# Reading a minibinder interface on an Mce-associated membrane protein

The surface covered by this binder lay on an Mce-associated membrane protein from Pseudonocardia and combined a helix, several strands and neighbouring loops. The binder was a 63-residue miniprotein.

Target sequence: MYADFFRVSQDANAAPTARDWTAELRQLARGQALDAAVLDVQNYASLSARVDGRLGQAPAVDPAVPATNDKVSVLDCLDATGVRVLTADGRQLGDQANQSPRYRYRAEVVRDGDRWWVERAIPAPEEPC

Starting binder: MTEYEKKRAKEALEILNPKPILVKDAIKLLREKGFTDKEIKKAFKEYGKIHGNQSYYRLAGIV

Predicted structure:
Amino acid sequence: MYADFFRVSQDANAAPTARDWTAELRQLARGQALDAAVLDVQNYASLSARVDGRLGQAPAVDPAVPATNDKVSVLDCLDATGVRVLTADGRQLGDQANQSPRYRYRAEVVRDGDRWWVERAIPAPEEPC
Amino acid sequence: MTEYEKKRAKEALEILNPKPILVKDAIKLLREKGFTDKEIKKAFKEYGKIHGNQSYYRLAGIV
């Protein structure tokens, strides 16, 4: 579930207007995670922009947070090296010079009935890894 | 940043928090309210930290 959410979110940011990404994200996430992913896609779309490059990942169950039958905490290390925001004409937007290229990312995956949802997904850019 | 600028960035963040807002709309709104670009950039990074929006980090430089 977490891996699918992250993959679809990256696909959406890479091609924000290609299809109805909100509908696909609603099948994988809810709460803060859904709201954040949808707003991110909308931000890139509103600027006729996209994310070029793929974030590296190293996801693991967070050993500091005991898992329960219905909640698993994920600790990830994202690698944004080479990731850029580009406009349709290829111009780079944004400023990533003051940010660690590798940083922690924490997610919570919750079970509701027979289904699992990504409920929270929070970057920690002040926490290098 | 000065302590005054940090306080201003917090005020800018409080204006953005009530609902989701696009980066381009947030820039327009905060400039209309008299925030400097430096204060807006700080507010955007804090917004991304609180709400989980990586786009607010990546797009802060367009301010």

The target's helix presented Q32, A36, L39, D40, Q42, N43, Y44, S46 and L47. Its strands supplied V85, Y103 and A121 to P123, and its loops L93 to D95, N98, Q99 and P125. The binder met this surface mainly with its fourth helix, the loop before it, and residues 20 to 24.

All structures and effects on binding came from computational prediction, and none was measured. Each mutant was compared with the baseline, the best design up to that point. Mutations always refer to the binder.

## 1. S55Y

The binder was altered by S55Y, and its predicted grip on the target loosened greatly. The original serine, in helix 4, hydrogen-bonded to target D40 and N43 and nestled against Y44. The mutant could not be placed reliably, suggesting that this polar niche had no room for a ring.

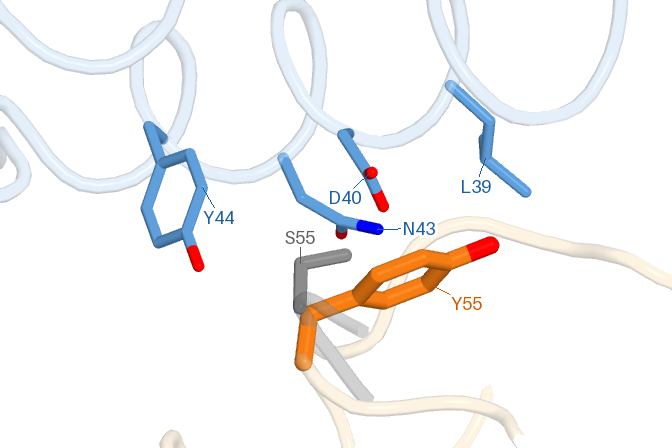
S55Y beside target L39, D40, N43 and Y44, with the old side chain in gray, the new one in orange and target residues in blue. In every panel, a dashed line is a polar contact in that particular model; the text follows the consensus of the predictions, so the two can differ.

## 2. K24Y and S55R

Owing to K24Y and S55R, the modelled complex weakened severely. Binder K24, in helix 2, had rested against target S46, but no trustworthy arrangement emerged for the mutant. Arginine might complement target D40 in charge, yet it was probably too long for the serine's niche. K24Y may also have contributed.

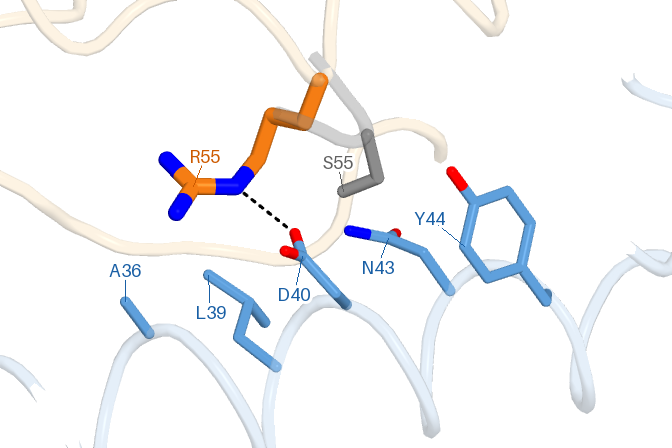
S55R with target A36, L39, D40, N43 and Y44.

## 3. Y56F and G61N

The Y56F/G61N mutant was predicted to bind less avidly than the baseline. Both positions lay in helix 4. Either ring at 56 only grazed target L39 and N43. Unlike glycine, N61 hydrogen-bonded to the backbone of target D95, but binder L59 lost contact with target L93. The new bond may not have repaid the lost nonpolar packing.

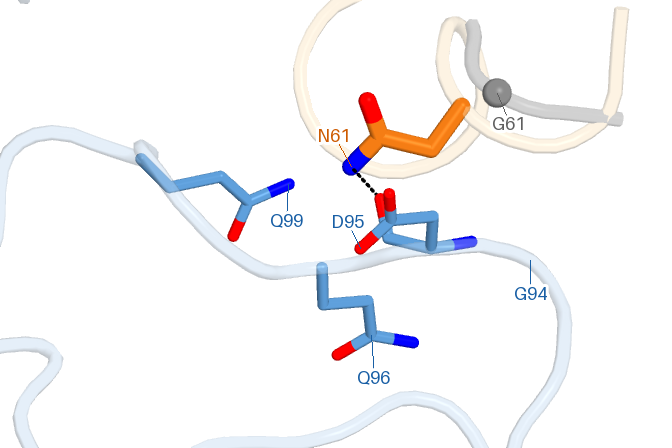
G61N near target G94, D95, Q96 and Q99.

## 4. L22Y

With L22Y, the binder was expected to bind less tightly. The leucine, in the loop before helix 2, lay against target Q42, N43 and S46. Tyrosine reached target L39 but gave up N43, so the larger side chain apparently fitted this part of the helix less well.

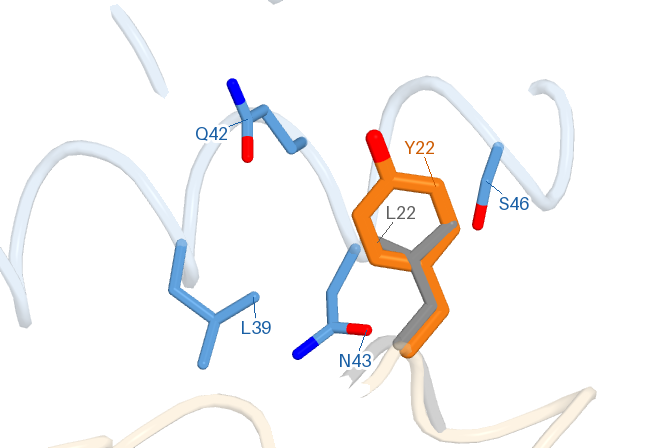
L22Y against target L39, Q42, N43 and S46.

## 5. S55Y and Y57V

With S55Y and Y57V, the binder held the target far less firmly in the model. Binder Y57, in helix 4, had covered target P123 and P125, but the mutant had no dependable placement. S55Y had done the same alone, so little could be learned about valine.

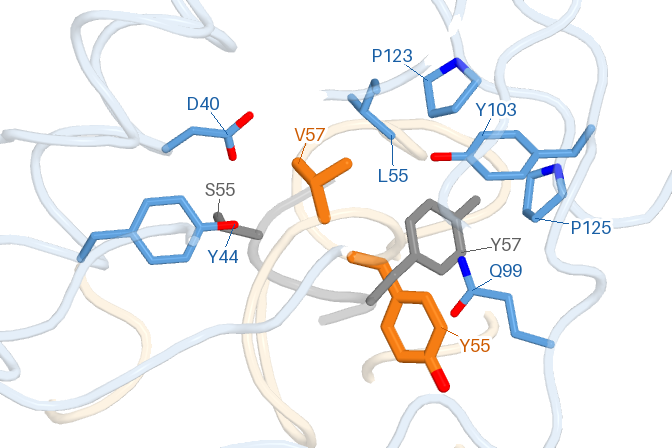
S55Y and Y57V laid onto the earlier design's pose, near target D40, Y44, Y103, P123 and P125.

## 6. G48E and I62N

The binder was altered by G48E and I62N, and its computed grip slackened sharply. Position 48, in helix 3, stayed at the fringe near target P123. In helix 4, I62 had touched target L47 and L93, whereas asparagine kept L93, met G94 and lost L47. A polar amide plausibly suited these leucines poorly, although the mutations were not separated.

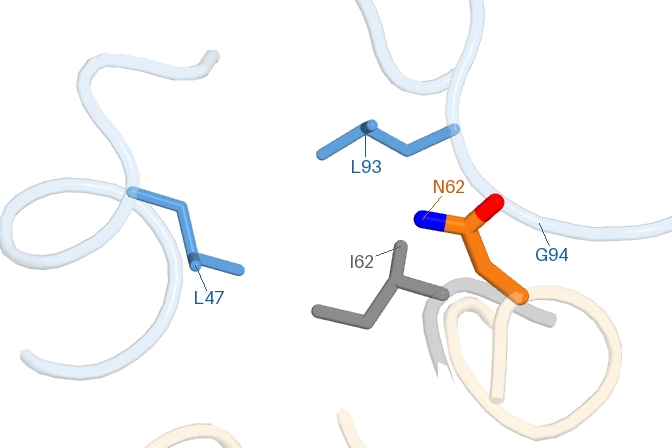
I62N beside target L47, L93 and G94.

## 7. Q54L and R58K

Under Q54L and R58K, the predicted complex stayed about as stable as before, and the baseline was retained. These helix 4 positions lost their hydrogen bonds to target D40 and Y103 but remained against P123 and V85, respectively. Binder Y57 gained a hydrogen bond to target E126. The lost bonds thus seemed dispensable or compensated.

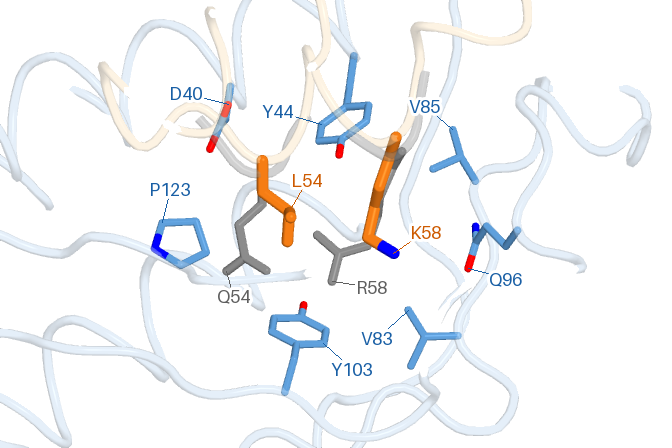
Q54L and R58K among target D40, Y44, V85, Y103 and P123.

## 8. K45L and Q54I

The K45L/Q54I mutant was predicted to bind more avidly, and it became the baseline. In helix 3, L45 reached target N98, where lysine had made no lasting contact. I54 exchanged glutamine's hydrogen bonds for packing against target Y103 and P125 as well as P123, and binder R58 moved its hydrogen bond from target Y103 to Y44. A branched hydrocarbon plausibly suited this cluster of rings, though either mutation could have driven the gain.

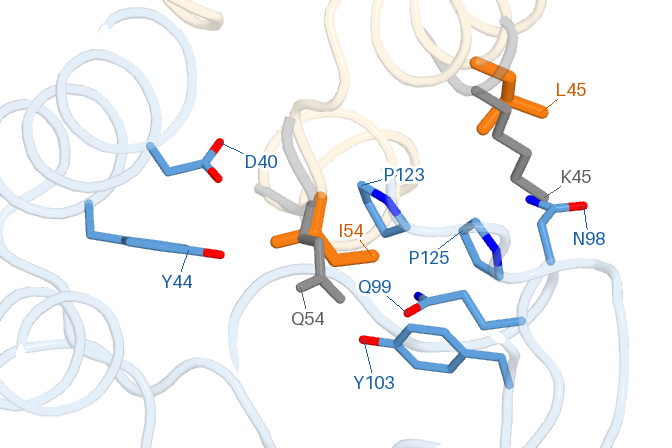
Q54I and K45L with target N98, Y103, P123 and P125.

## 9. G52A

With G52A, the binder was expected to bind less tightly. This glycine, in the loop before helix 4, skimmed target Q32, A36, D40 and A121 to P123. Alanine pressed against target I122, and binder H51 lost its backbone hydrogen bond to target Q32. Even a methyl group seemed enough to displace the loop.

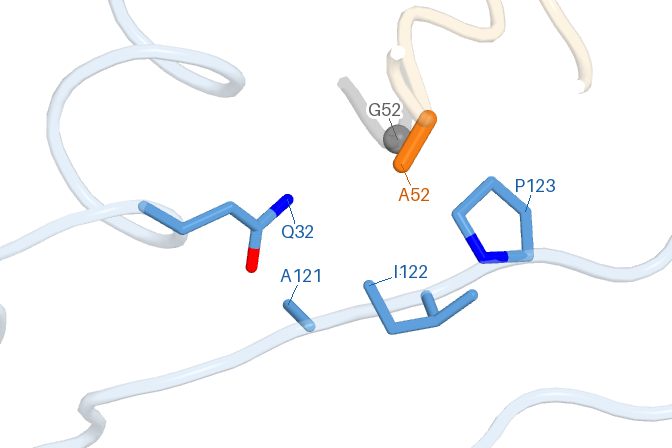
G52A near target Q32, A121, I122 and P123.

## 10. R31K and F44L

With R31K and F44L, the binder held the target more firmly in the model, and both were carried forward. Neither position, in helices 2 and 3, touched the target persistently before or after. Binder K49 and Y57 even lost their contacts with target E126. The interface therefore did not explain the gain, which may have arisen within the binder's fold.

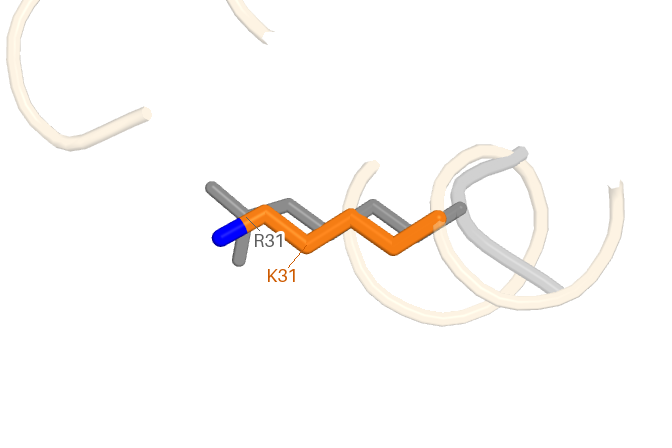
R31K, with no target residue close enough to be drawn.

## 11. I54Y

The binder was altered by I54Y, and its predicted grip became much looser. Tyrosine kept isoleucine's contacts with target Y103, P123 and P125 and added a hydrogen bond to Q99. However, binder L45, Y57 and R58 lost contacts with target N98, Q99 and D95, respectively. The bulky ring probably pushed its neighbours away from that loop.

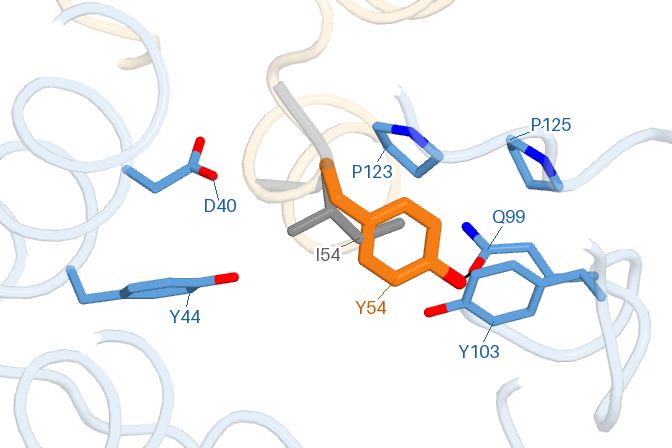
I54Y among target Q99, Y103, P123 and P125.

## 12. K41F and G52A

Owing to K41F and G52A, the modelled complex weakened greatly. In helix 3, K41 had brushed target N98, while phenylalanine found no stable partner. A52 again met target I122, and binder H51 and N53 lost hydrogen bonds to target Q32 and D40. This echoed the loop disturbance seen with G52A alone, although K41F may have added to the cost.

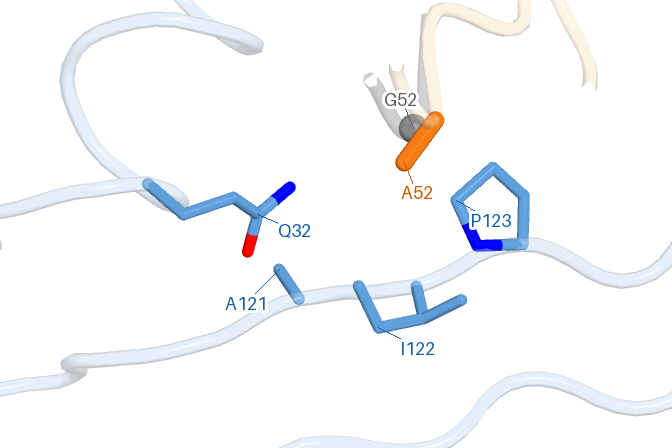
G52A beside target Q32, A121, I122 and P123.

## 13. A9L

The A9L mutant was predicted to bind more avidly and replaced the baseline. Neither alanine nor leucine at this helix 1 position made sustained contact with the target. Leucine might have improved the binder's internal packing, but the contacts offered no explanation.

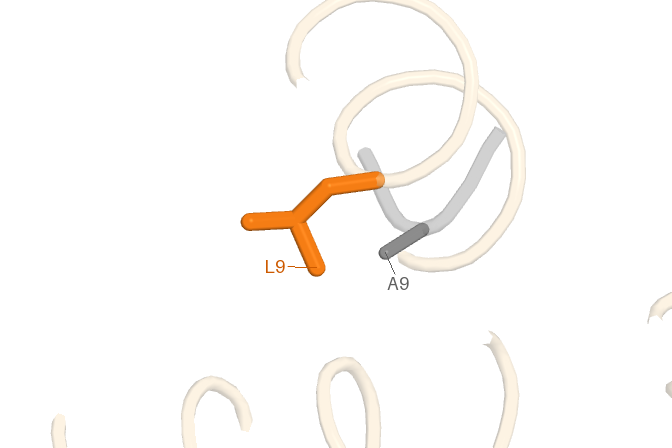
A9L, with no target residue near enough to be shown.

## 14. I21M and L59K

With I21M and L59K, the binder was expected to bind far less tightly. Loop position 21 remained marginal, near target L39. In helix 4, L59 had sat among target Y44, L47, V85 and L93, of which lysine retained only L47. Placing a charge in this hydrophobic patch was the likelier cause.

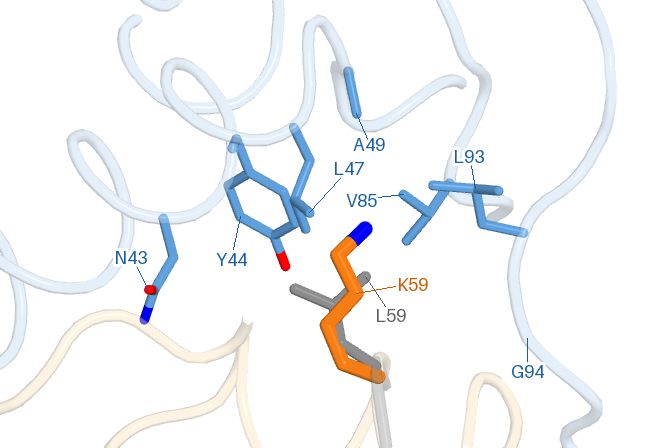
L59K facing target Y44, L47, V85 and L93.

## 15. K24E and L45G

With K24E and L45G, the binder held the target much less firmly in the model. Like lysine, E24 touched target L47 and hydrogen-bonded to S46, though no longer through that residue's backbone. G45 lost target N98, and binder R58 lost its bonds to target Y44 and D95. Glycine may also have destabilized helix 3, but neither mutation was tested alone.

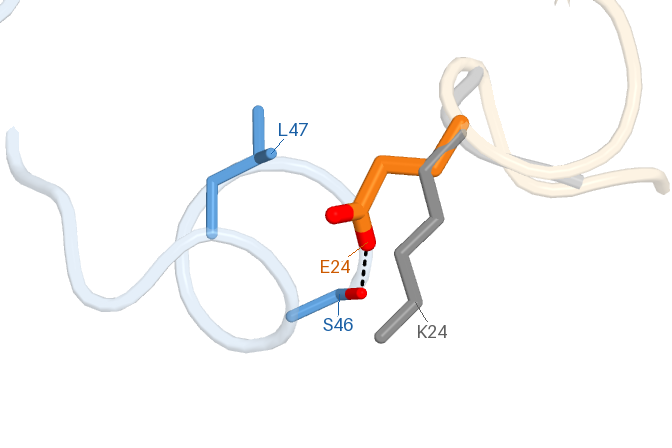
K24E beside target S46 and L47.

## 16. L22A and Y57F

The binder was altered by L22A and Y57F, and its computed grip loosened. Alanine gave up leucine's packing against target Q42 and N43, and binder K24 slipped off target S46. F57 kept target P125 but lost Q99, which tyrosine had reached in the baseline. Either trimmed side chain could have been responsible.

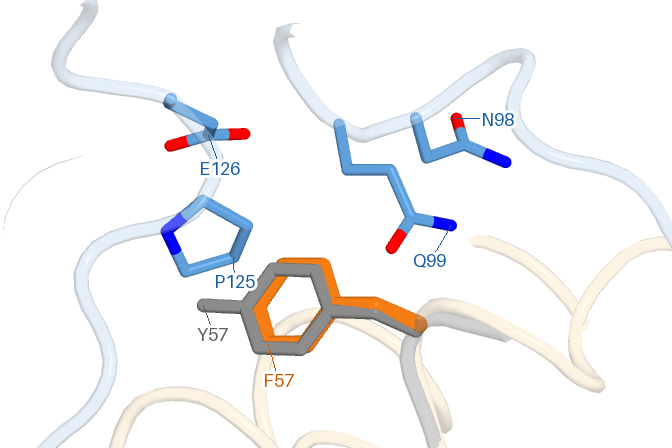
Y57F near target N98, Q99, P125 and E126.

## 17. Y57E and A60E

Owing to Y57E and A60E, the predicted complex weakened markedly. E57 still touched target Q99 and P125 and added a backbone hydrogen bond to Q99, while position 60, also in helix 4, stayed clear of the target. Binder L45, S55 and R58 each lost contacts. A carboxylate was probably a poor substitute for a ring against proline, though A60E might have contributed.

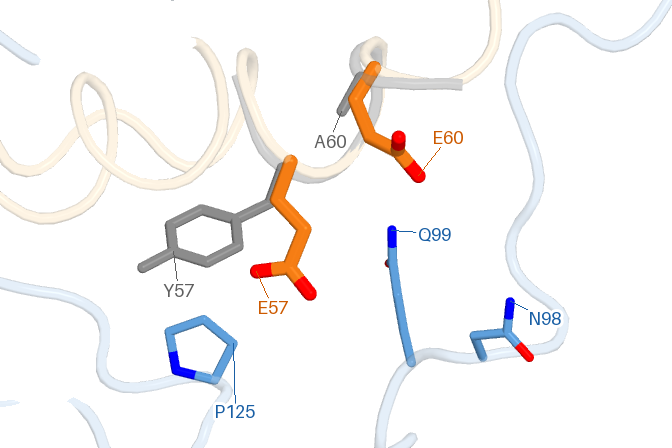
Y57E and A60E with target N98, Q99 and P125.

## 18. Y57I

The Y57I mutant was predicted to bind far less avidly than the baseline. Isoleucine kept target P125 but lost Q99, and the backbone hydrogen bond between binder R58 and target D95 disappeared. Hydrophobicity alone seemed insufficient here, perhaps because spanning both partners took tyrosine's reach and flat face.

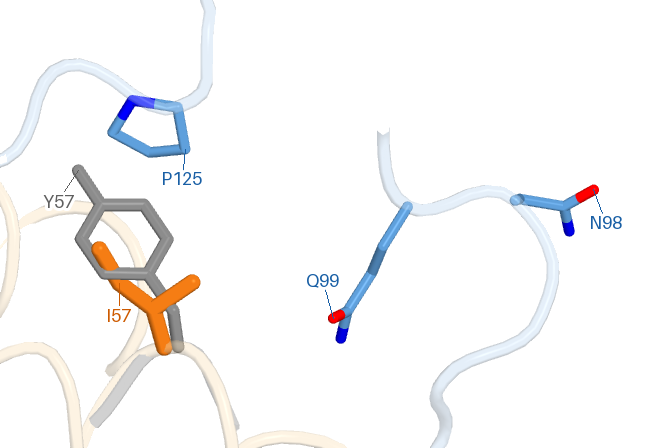
Y57I beside target N98, Q99 and P125.

## 19. L45K and I54M

With L45K and I54M, the binder was expected to bind less tightly. The restored lysine only skirted target N98, and methionine kept target P123 and P125 but lost Y103. Binder K49 regained a salt bridge to target E126, which apparently did not offset the reduced packing.

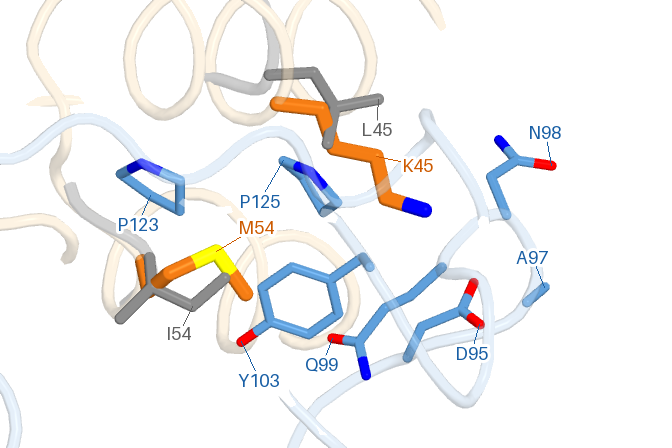
I54M and L45K with target N98, Y103, P123 and P125.

## What this target wants

The best design was mutant 13, carrying A9L, R31K, F44L, K45L and Q54I. It was predicted to bind far better than the starting binder, with a confidently modelled interface.

Final binder: MTEYEKKRLKEALEILNPKPILVKDAIKLLKEKGFTDKEIKKALLEYGKIHGNISYYRLAGIV

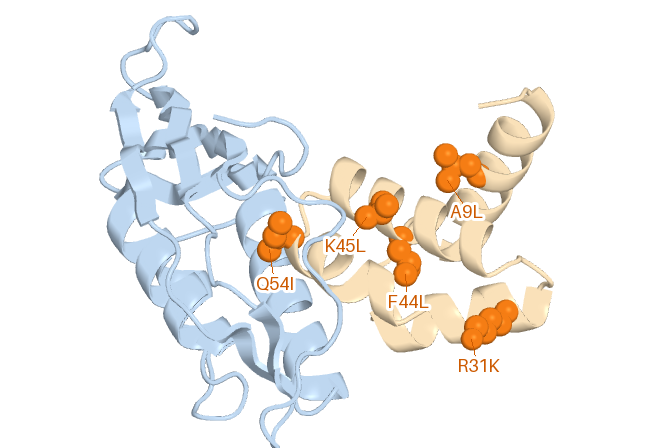
The final complex, with the target in pale blue, the binder in pale orange and side chains that differ from the start as orange spheres.

At the centre, the predictions favored a small, polar S55 against target D40 and N43, with G52 in the adjoining loop. Binder V23, H51 and N53 also hydrogen-bonded to the target helix but were never varied.

Around this centre, they favored closely fitted packing: binder I54 against target Y103, P123 and P125, Y57 across target Q99 and P125, and L22 against target Q42 and N43. Less certainly, since they changed only in pairs, nonpolar L59 and I62 suited the patch around target L93, L45 suited target N98, and K24 suited target S46. The gains from binder L9 and the K31/L44 pair came without direct target contact.

The predictions argued against bulk at binder positions 52 and 55, tyrosine at 22 or 54, loss of the tyrosine at 57, and probably charged or polar groups at 59 and 62. An extra hydrogen bond or salt bridge was no assurance of better predicted binding when the surrounding fit suffered.